# A minibinder for a cytidyltransferase-like protein

The starting design is a helical minibinder of 80 residues that lays its second helix across the target, a cytidyltransferase-like domain-containing protein from the Parcubacteria group. Every structure and binding verdict here comes from computation rather than experiment.

Target sequence: MLPDTIAEPIKGKKVMVFGVFDGLHEGHRSFLSQARGLGDYVIAVVARDEVVEKLKGRSPLRPLESRIEELRKSGVIGEAVAGDTEPGRYSMVEAHRPAVIAFGYDQDALRADFMSRLDRFDFQIDVLVLKSFEPEKYHSSRMR

Starting binder sequence: GLEELVERMKELRDWFREIVRKRDAGEISPEEFKDAKYYAMGAYDYLLKKALKAAEDEEDEELKEELEEVVDEIEEALNQ

Predicted complex (target, then binder):
């Protein structure tokens, strides 16, 4: 997928992302490829069917196993795992100890929830928000 | 420190400039270019975040100028 890159700005870092991933599209590809730039190894935490239904009022189009399998076949991530049966537990964060957690631009509520619980973890986690997949022109946050 | 982060950013700049050259030369597909660009966007956002934090306490004005220059160069490359 990526060309013969040797530019490895963040060596040895696990990156964790969250999502429903209900049919991979260009936005997911952008999101996951950006996450690859944050570290060596991306772990995608895939929301369980019952959690999606509880939070969104509808079941995903594809069952959890299919969503995980599609991610694995994509070639852009290292690992796909099922999320918790209850929101807010973040057990996979404790188990995998990622150095970086990245949220999509449309995941503000999830990010806020995670940030409110960040003090539970006894290791450093950098939290980032990734850009939309079709920005008209790239602009860094350095402009404050 | 900031010096190390600036060096990493220069490596990213050089790498992505080569990706752009390969696209223009037809050596990589449009899909390969998109994936490389998204990767570079993520790497840049992370490095920039760390570099700006390191710069808050940096007294070396030349090093801060180097940061500004490499930032401009990376963003120029990303906008191609």
């Amino acid at each position: 997928m990526l060309p013969d890159t040797i530019a490895e700005p963040i060596k040895g870092k696990k990156v964790m992302v969250f999502g429903v991933f209900d049919g991979l599209h260009e936005g997911h590809r952008s999101f996951l490829s950006q996450a690859r730039g944050l570290g060596d190894y991306v772990i995608a935490v895939v929301a369980r069917d019952e959690v999606v239904e509880k939070l969104k009022g509808r079941s995903p189009l594809r069952p959890l196993e299919s969503r995980i399998e599609e991610l694995r076949k994509s070639g852009v991530i290292g690992e796909a795992v099922a999320g918790d049966t209850e929101p807010g537990r973040y057990s996979m964060v404790e188990a995998h100890r990622p150095a970086v957690i990245a949220f999509g631009y449309d995941q503000d509520a999830l990010r806020a929830d995670f940030m409110s619980r960040l003090d539970r973890f006894d290791f450093q986690i950098d939290v980032l928000v990734l850009k939309s997949f079709e920005p008209e022109k790239y602009h860094s946050s350095r402009m404050r | 420190g900031l010096e190390e982060l600036v060096e990493r950013m220069k490596e990213l700049r050089d790498w992505f400039r080569e990706i752009v050259r390969k696209r223009d030369a037809g050596e990589i597909s449009p899909e390969e270019f998109k994936d490389a660009k998204y990767y570079a966007m993520g790497a840049y956002d992370y490095l920039l975040k760390k570099a700006l934090k390191a710069a808050e306490d940096e007294e070396d004005e030349e090093l801060k100028e180097e940061l500004e220059e490499v930032v401009d160069e990376i963003e120029e490359a990303l906008n191609q």

On helix 2, binder Y38 and Y39 sit against the target helix spanning S30 to G37, while binder Y46 lies among target I10, L38, V100, D126 and L128. Helix 1 meets the target's N-terminus, and helix 3 reaches target Y138 and R142.

Each step mutates the binder and compares the result with the reference, the best design so far. The reference changes only when a variant improves on it.

## Step 1: D45K + K53E + V71A

What's the predicted binding verdict on D45K + K53E + V71A? Favorable: stronger binding. Position 45 trades a salt bridge with target K131 for packing on target L128 and a hydrogen bond to the V129 backbone, a reach that suits long, flexible lysine. Binder A71 newly touches target R142, though E53 brings like charge near target D126. No mutation can be credited alone, and all three carry forward.

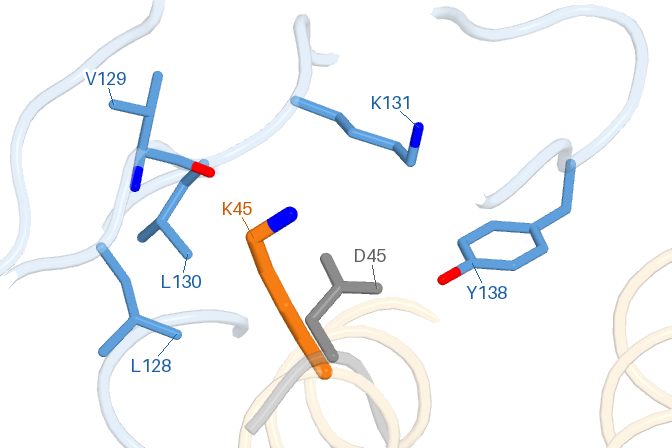
D45K near target L128, V129 and K131, with the old side chain gray, the new one orange and target residues blue. Each close-up shows one of several predicted models, with close polar atoms joined by dashes; the text follows the consensus of the predictions, so the two can differ.

## Step 2: M41L + A43M + Y46H

What happens to predicted binding in the M41L + A43M + Y46H variant? It drops sharply, leaving no reliable pose. In the reference, binder M41 touches target Q34, K131 and Y138, A43 rests on target G37, and Y46 fills a largely hydrophobic patch. Methionine may crowd position 43, or the smaller, more polar histidine may fill that patch poorly.

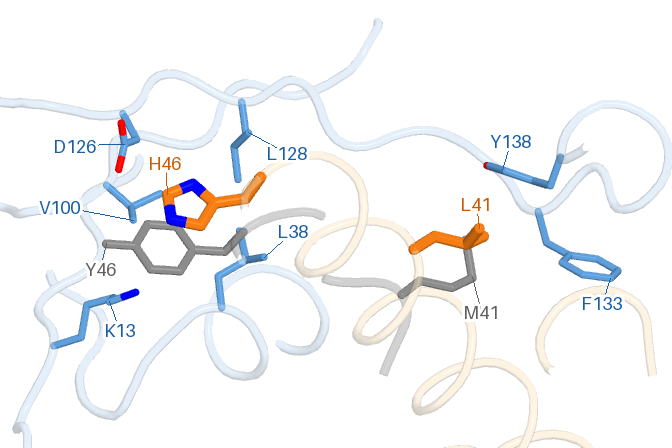
Y46H and M41L with target L38, V100, L128 and Y138.

## Step 3: G42V + K45F

Is the G42V + K45F variant predicted to bind more strongly? No, it appears far weaker, and its placement is uncertain. Binder G42 just grazes target Q34, G37 and L38, so valine may hold the helices apart. Phenylalanine also cannot make lysine's hydrogen bond to the target V129 backbone.

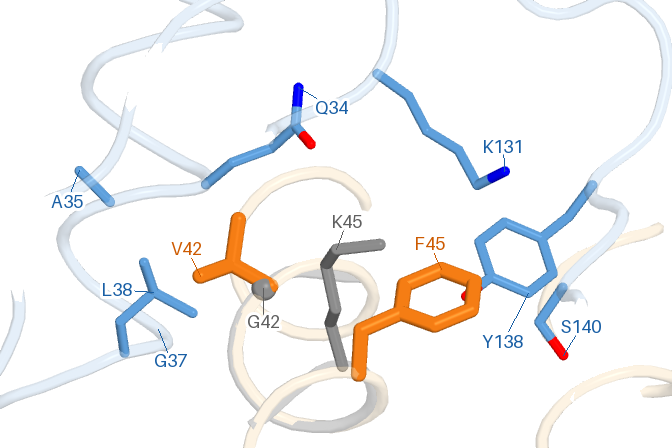
G42V and K45F laid onto the earlier pose, near target Q34, G37 and L38.

## Step 4: E11Y

Does E11Y lose or gain predicted affinity against the reference? Neither. Glutamate on helix 1 only brushes target I6, whereas tyrosine packs against it. The added contact may be too peripheral to matter.

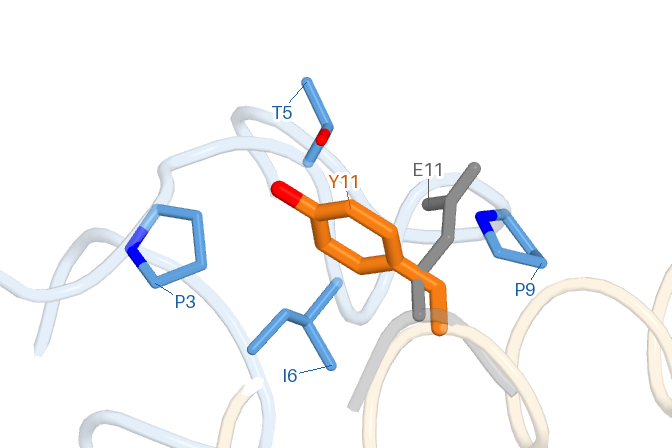
E11Y beside target I6.

## Step 5: W15Y + Y38F + Y46N

What's the computed verdict on W15Y + Y38F + Y46N? Strongly unfavorable, with no dependable pose. Binder W15, which covers target L2, P3 and I6, shrinks, and Y38, hydrogen-bonded to the target F133 backbone, loses its hydroxyl. Small, polar asparagine seems a poor match for target I10, L38 and V100. Both variants replacing Y46 fare badly, though neither isolates it.

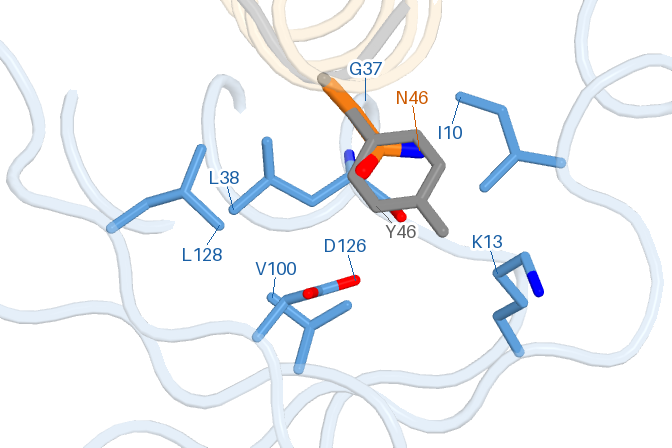
Y46N laid onto the earlier pose, among target I10, L38 and V100.

## Step 6: K34R + D72E

What happens to modelled binding with K34R + D72E? It likely stays put. Both mutations conserve charge, so binder position 34 keeps its salt bridge with target E26, and position 72 keeps its own with target R142.

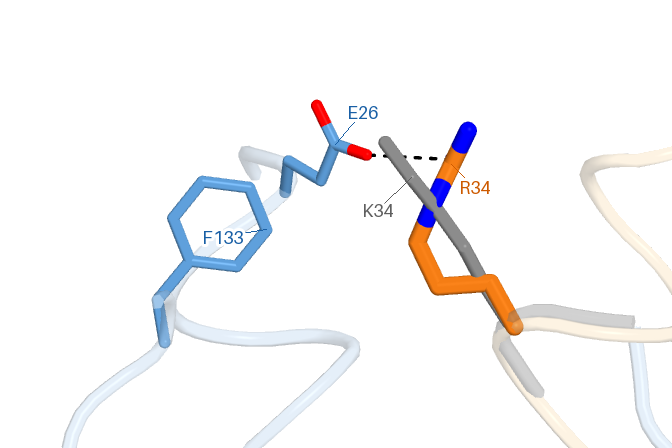
K34R near target E26 and F133.

## Step 7: Y38D + M41I

Is Y38D + M41I predicted to bind more strongly? Yes, it appears to. Binder D38 gives up tyrosine's contacts with target F133 but hydrogen-bonds to target S30, still packing on S30, S33 and Q34. A short polar side chain plausibly suits this polar face. Binder I41 keeps target Q34 and exchanges K131 and Y138 for F133, while the salt bridge from binder K34 disappears. The pair joins the reference, its credit shared.

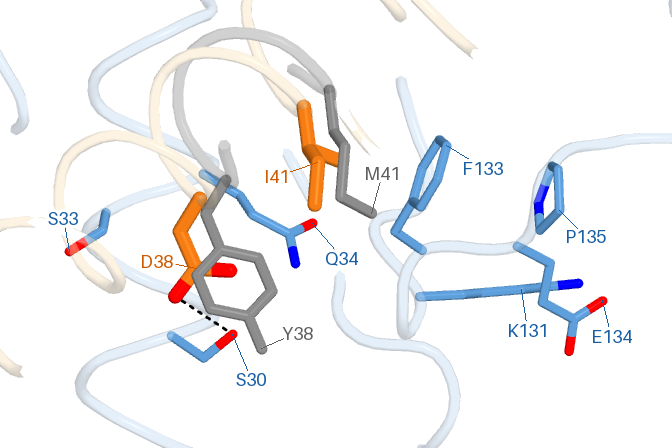
Y38D and M41I with target S30, S33, Q34 and F133.

## Step 8: L12H + D38Y + L67F

Does L12H + D38Y + L67F lose or gain expected affinity? It loses a great deal, and no trustworthy pose emerges. Histidine replaces a leucine touching target I6, the aspartate bonded to target S30 goes, and binder L67, without steady target contact, grows. Earlier references accommodate Y38, so that reversal alone seems an unlikely explanation.

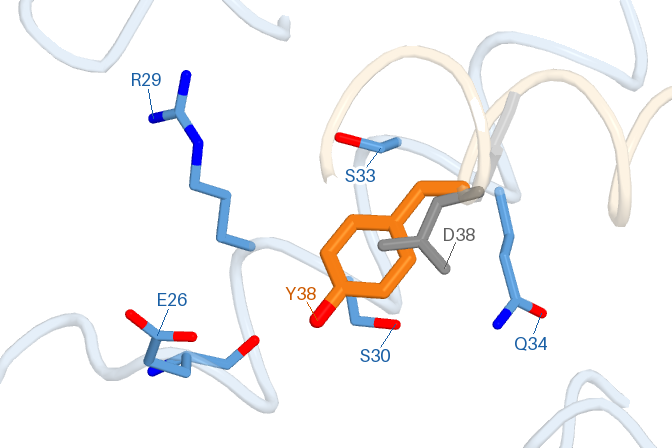
D38Y laid onto the earlier pose, near target S30, S33 and Q34.

## Step 9: D35E

What's the predicted verdict on D35E? Indifferent: no real change. The longer acid loses the salt bridge with target R29 and merely skims target M1 and S33. That bridge apparently contributes little by itself.

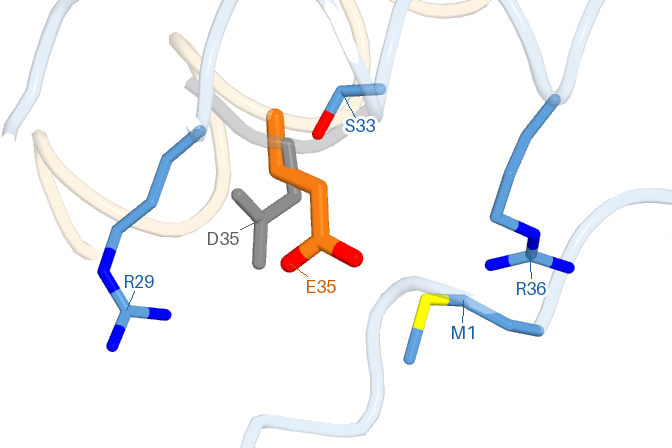
D35E near target M1, R29 and S33.

## Step 10: D35S + D38H + K49Q

What happens to computed binding with D35S + D38H + K49Q? It falls steeply, and the binder has no clear placement. The mutations remove the acids facing target R29 and S30 and the lysine lying on target L128. Since the R29 bridge seems dispensable, suspicion falls on bulkier H38, shorter Q49 or the combined loss of charges.

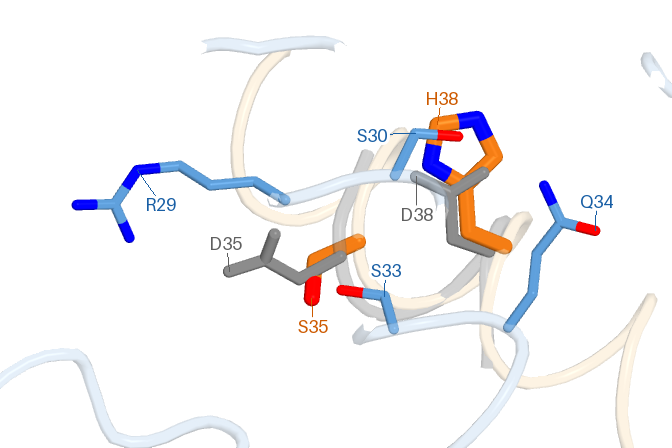
D38H and D35S with target R29, S30, S33 and Q34.

## Step 11: R8F + Y39L

Is R8F + Y39L predicted to bind more strongly? No, it appears much weaker and lacks a convincing pose. Binder R8 touches target P9, while Y39 spans target L2, R36 and G37. Leucine may be too short to replace that broad ring, although R8F could also be responsible.

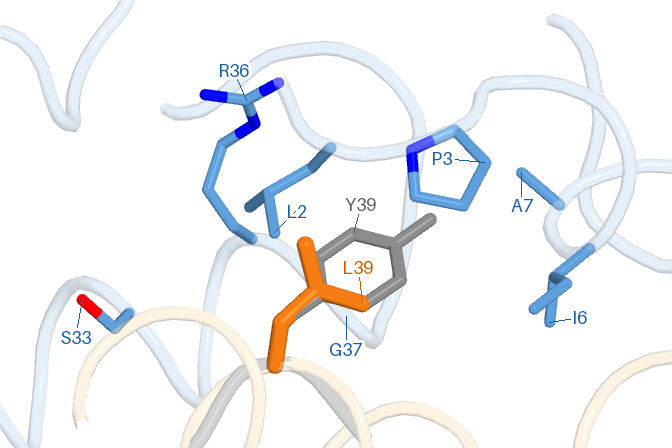
Y39L laid onto the earlier pose, near target L2, R36 and G37.

## Step 12: L12F

Does L12F lose or gain modelled affinity? It loses affinity. Phenylalanine keeps leucine's contact with target I6 and adds L2, while binder W15 picks up target M1 and D35 loses target R29. These contacts don't explain the decline, but they show that extra packing need not help.

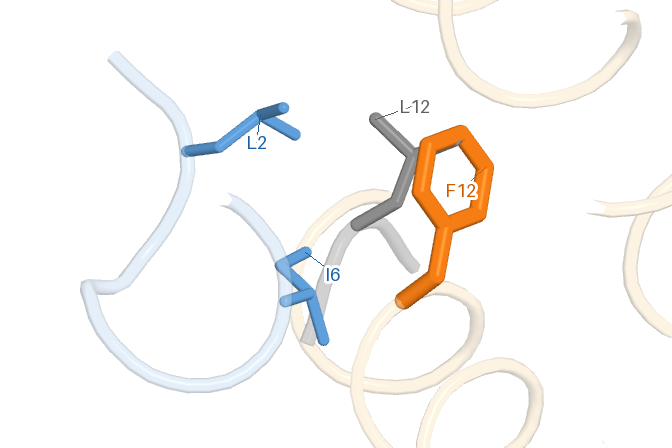
L12F beside target L2 and I6.

## Step 13: A43V + L78M

What's the computed verdict on A43V + L78M? Essentially no change. Binder V43 stays on target G37, now with a hydrogen bond between their backbones, and M78 touches target F133 as leucine does. Both sites seem to tolerate modest hydrophobic swaps.

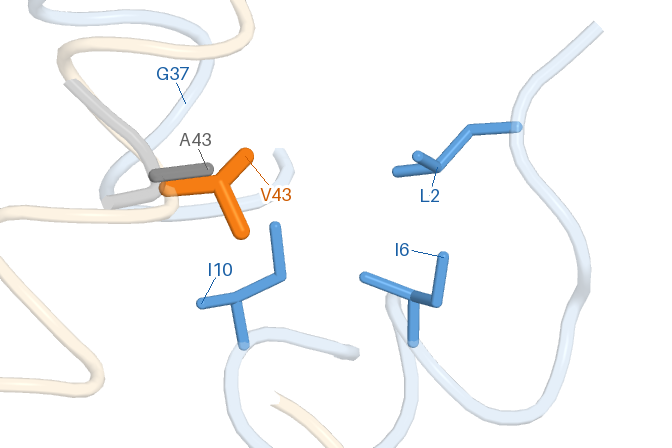
A43V near target I10 and G37.

## Step 14: L48A

What happens to predicted binding with L48A? It likely holds level. Alanine loses leucine's contact with target Y138, while binder K37 gains one with target F133. The leucine contact may be minor, or its loss may be offset.

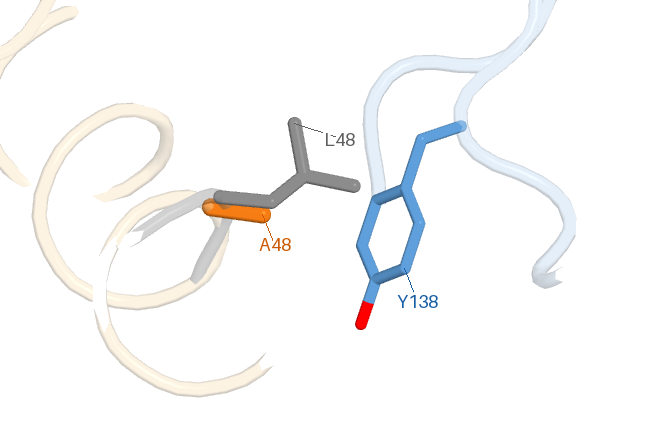
L48A beside target Y138.

## Step 15: K49W

Is K49W predicted to bind more strongly? Yes, it appears to, and W49 enters the reference. Lysine touches target L128, whereas tryptophan covers both D126 and L128. Its broad, flat ring probably buries more of this target strand. As a lone mutation, it can take the credit.

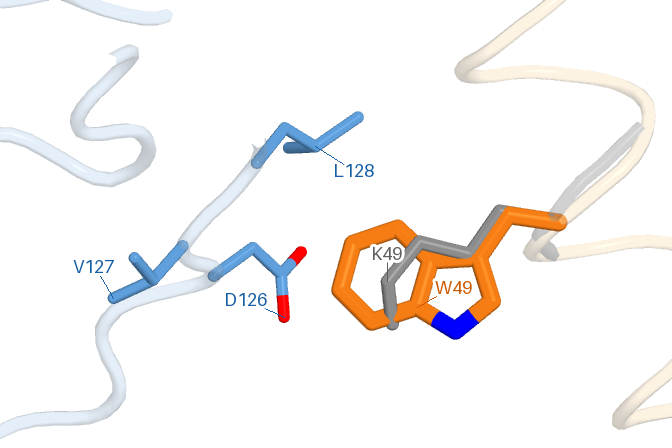
K49W against target D126, V127 and L128.

## Step 16: L5M + L48D + E68L

Does L5M + L48D + E68L lose or gain expected affinity? Neither, to any real degree. Binder position 5 stays off the interface, and D48 leaves target Y138 to graze R142. Position 68 exchanges a backbone hydrogen bond with target R142 for packing on R144. This end of the interface seems forgiving.

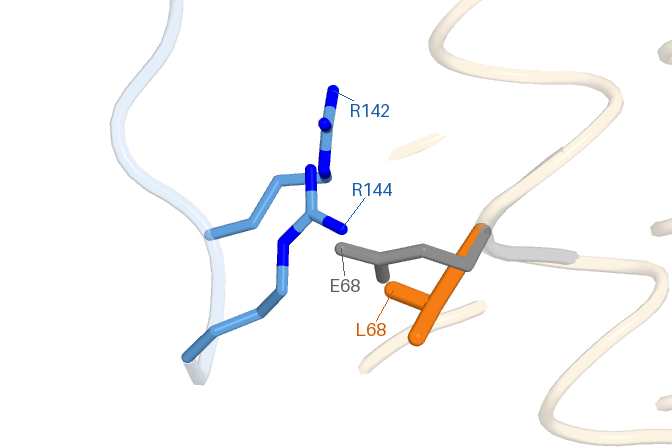
E68L near target R142 and R144, with the old binder laid onto the new pose.

## Step 17: W15I + I41L

What's the modelled verdict on W15I + I41L? Unfavorable: weaker binding. Binder I15 still touches target P3 and I6, but with less surface than tryptophan offers. Binder L41 moves from target Q34 to Y138, and L48 loses its Y138 contact. Either the smaller side chain or the altered branching could cost fit.

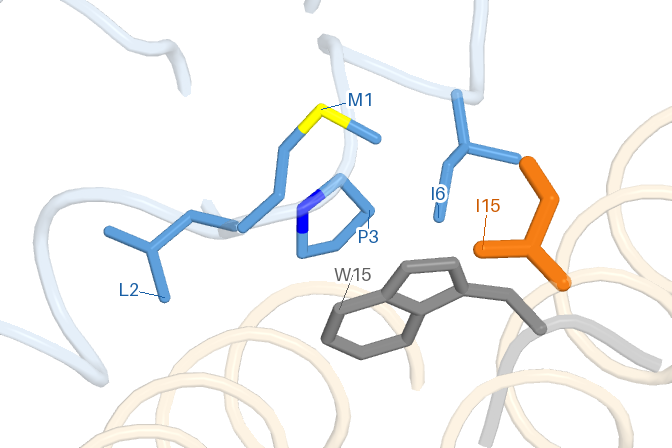
W15I beside target P3 and I6.

## Step 18: W49K + E75L

What happens to predicted binding with W49K + E75L? It goes down. Binder K49 still reaches target D126 and L128, but Y46 loses both, including its hydrogen bond to D126. Binder L75 leaves target Y138 and only brushes F133 and P135. The decline fits a preference for tryptophan at 49, though E75L may contribute.

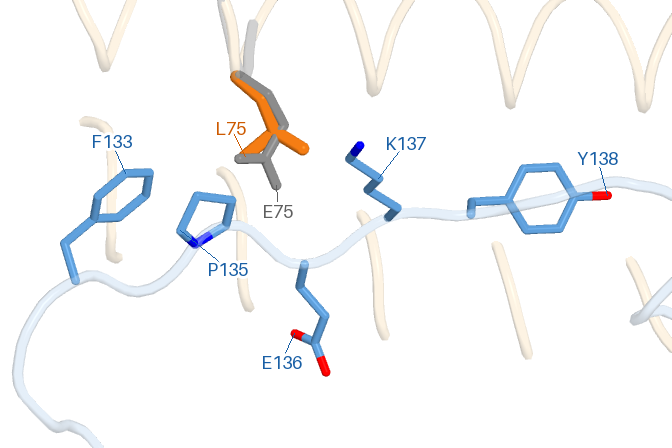
E75L near target F133, P135 and Y138.

## Step 19: D38Y + I41M + D72E

Is D38Y + I41M + D72E predicted to bind more strongly? No, it appears weaker. Binder Y38 and M41 both touch target F133, but neither packs on Q34, and the hydrogen bond to target S30 vanishes. Binder E72 keeps the salt bridge with target R142, as in step 6, so undoing the D38 and I41 pair is the likelier cause.

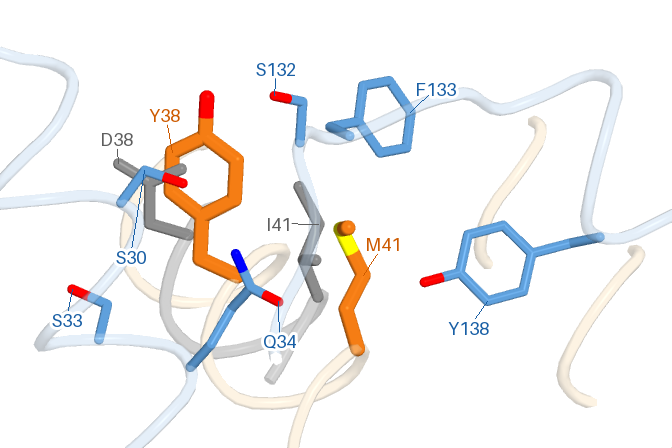
D38Y and I41M with target S30, Q34, F133 and Y138.

## What this target wants

The best design comes from step 15 and carries Y38D + M41I + D45K + K49W + K53E + V71A. It is predicted to bind far better than the start, with a confidently modelled interface.

Final binder sequence: GLEELVERMKELRDWFREIVRKRDAGEISPEEFKDAKDYAIGAYKYLLWKALEAAEDEEDEELKEELEEVADEIEEALNQ

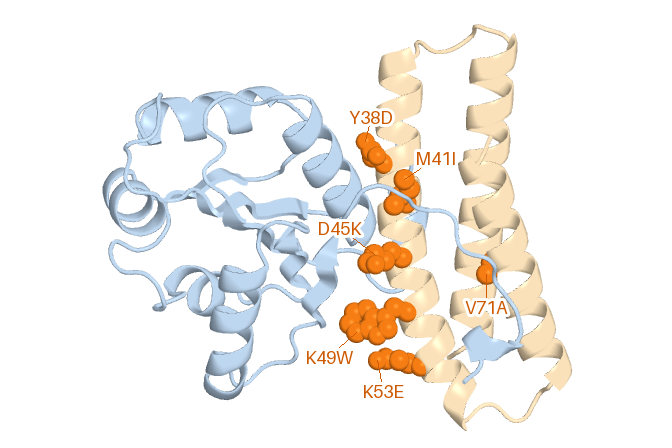
The final complex, with the target pale blue, the binder pale orange and side chains differing from the start as orange spheres.

The predictions favor an interface carried by binder helix 2. The clearest preference is tryptophan at 49, over target D126 and L128. Aspartate at 38 and isoleucine at 41 are favored together against target S30 to Q34. Lysine at 45, on target L128, arrives with E53 and A71, so its own value is uncertain.

Less directly, since these positions change only in combination, the predictions favor tyrosine at 46 for the hydrophobic patch and target D126, tyrosine at 39 over target R36 and G37, and tryptophan at 15 on target P3 and I6. They also suggest keeping glycine at 42 and alanine or valine at 43.

Binder positions 11, 34, 35, 48, 68, 72 and 78 tolerate the swaps seen in the neutral steps. The predictions argue against phenylalanine at 12 and, more tentatively, against shrinking the interface aromatics or adding bulk opposite target G37.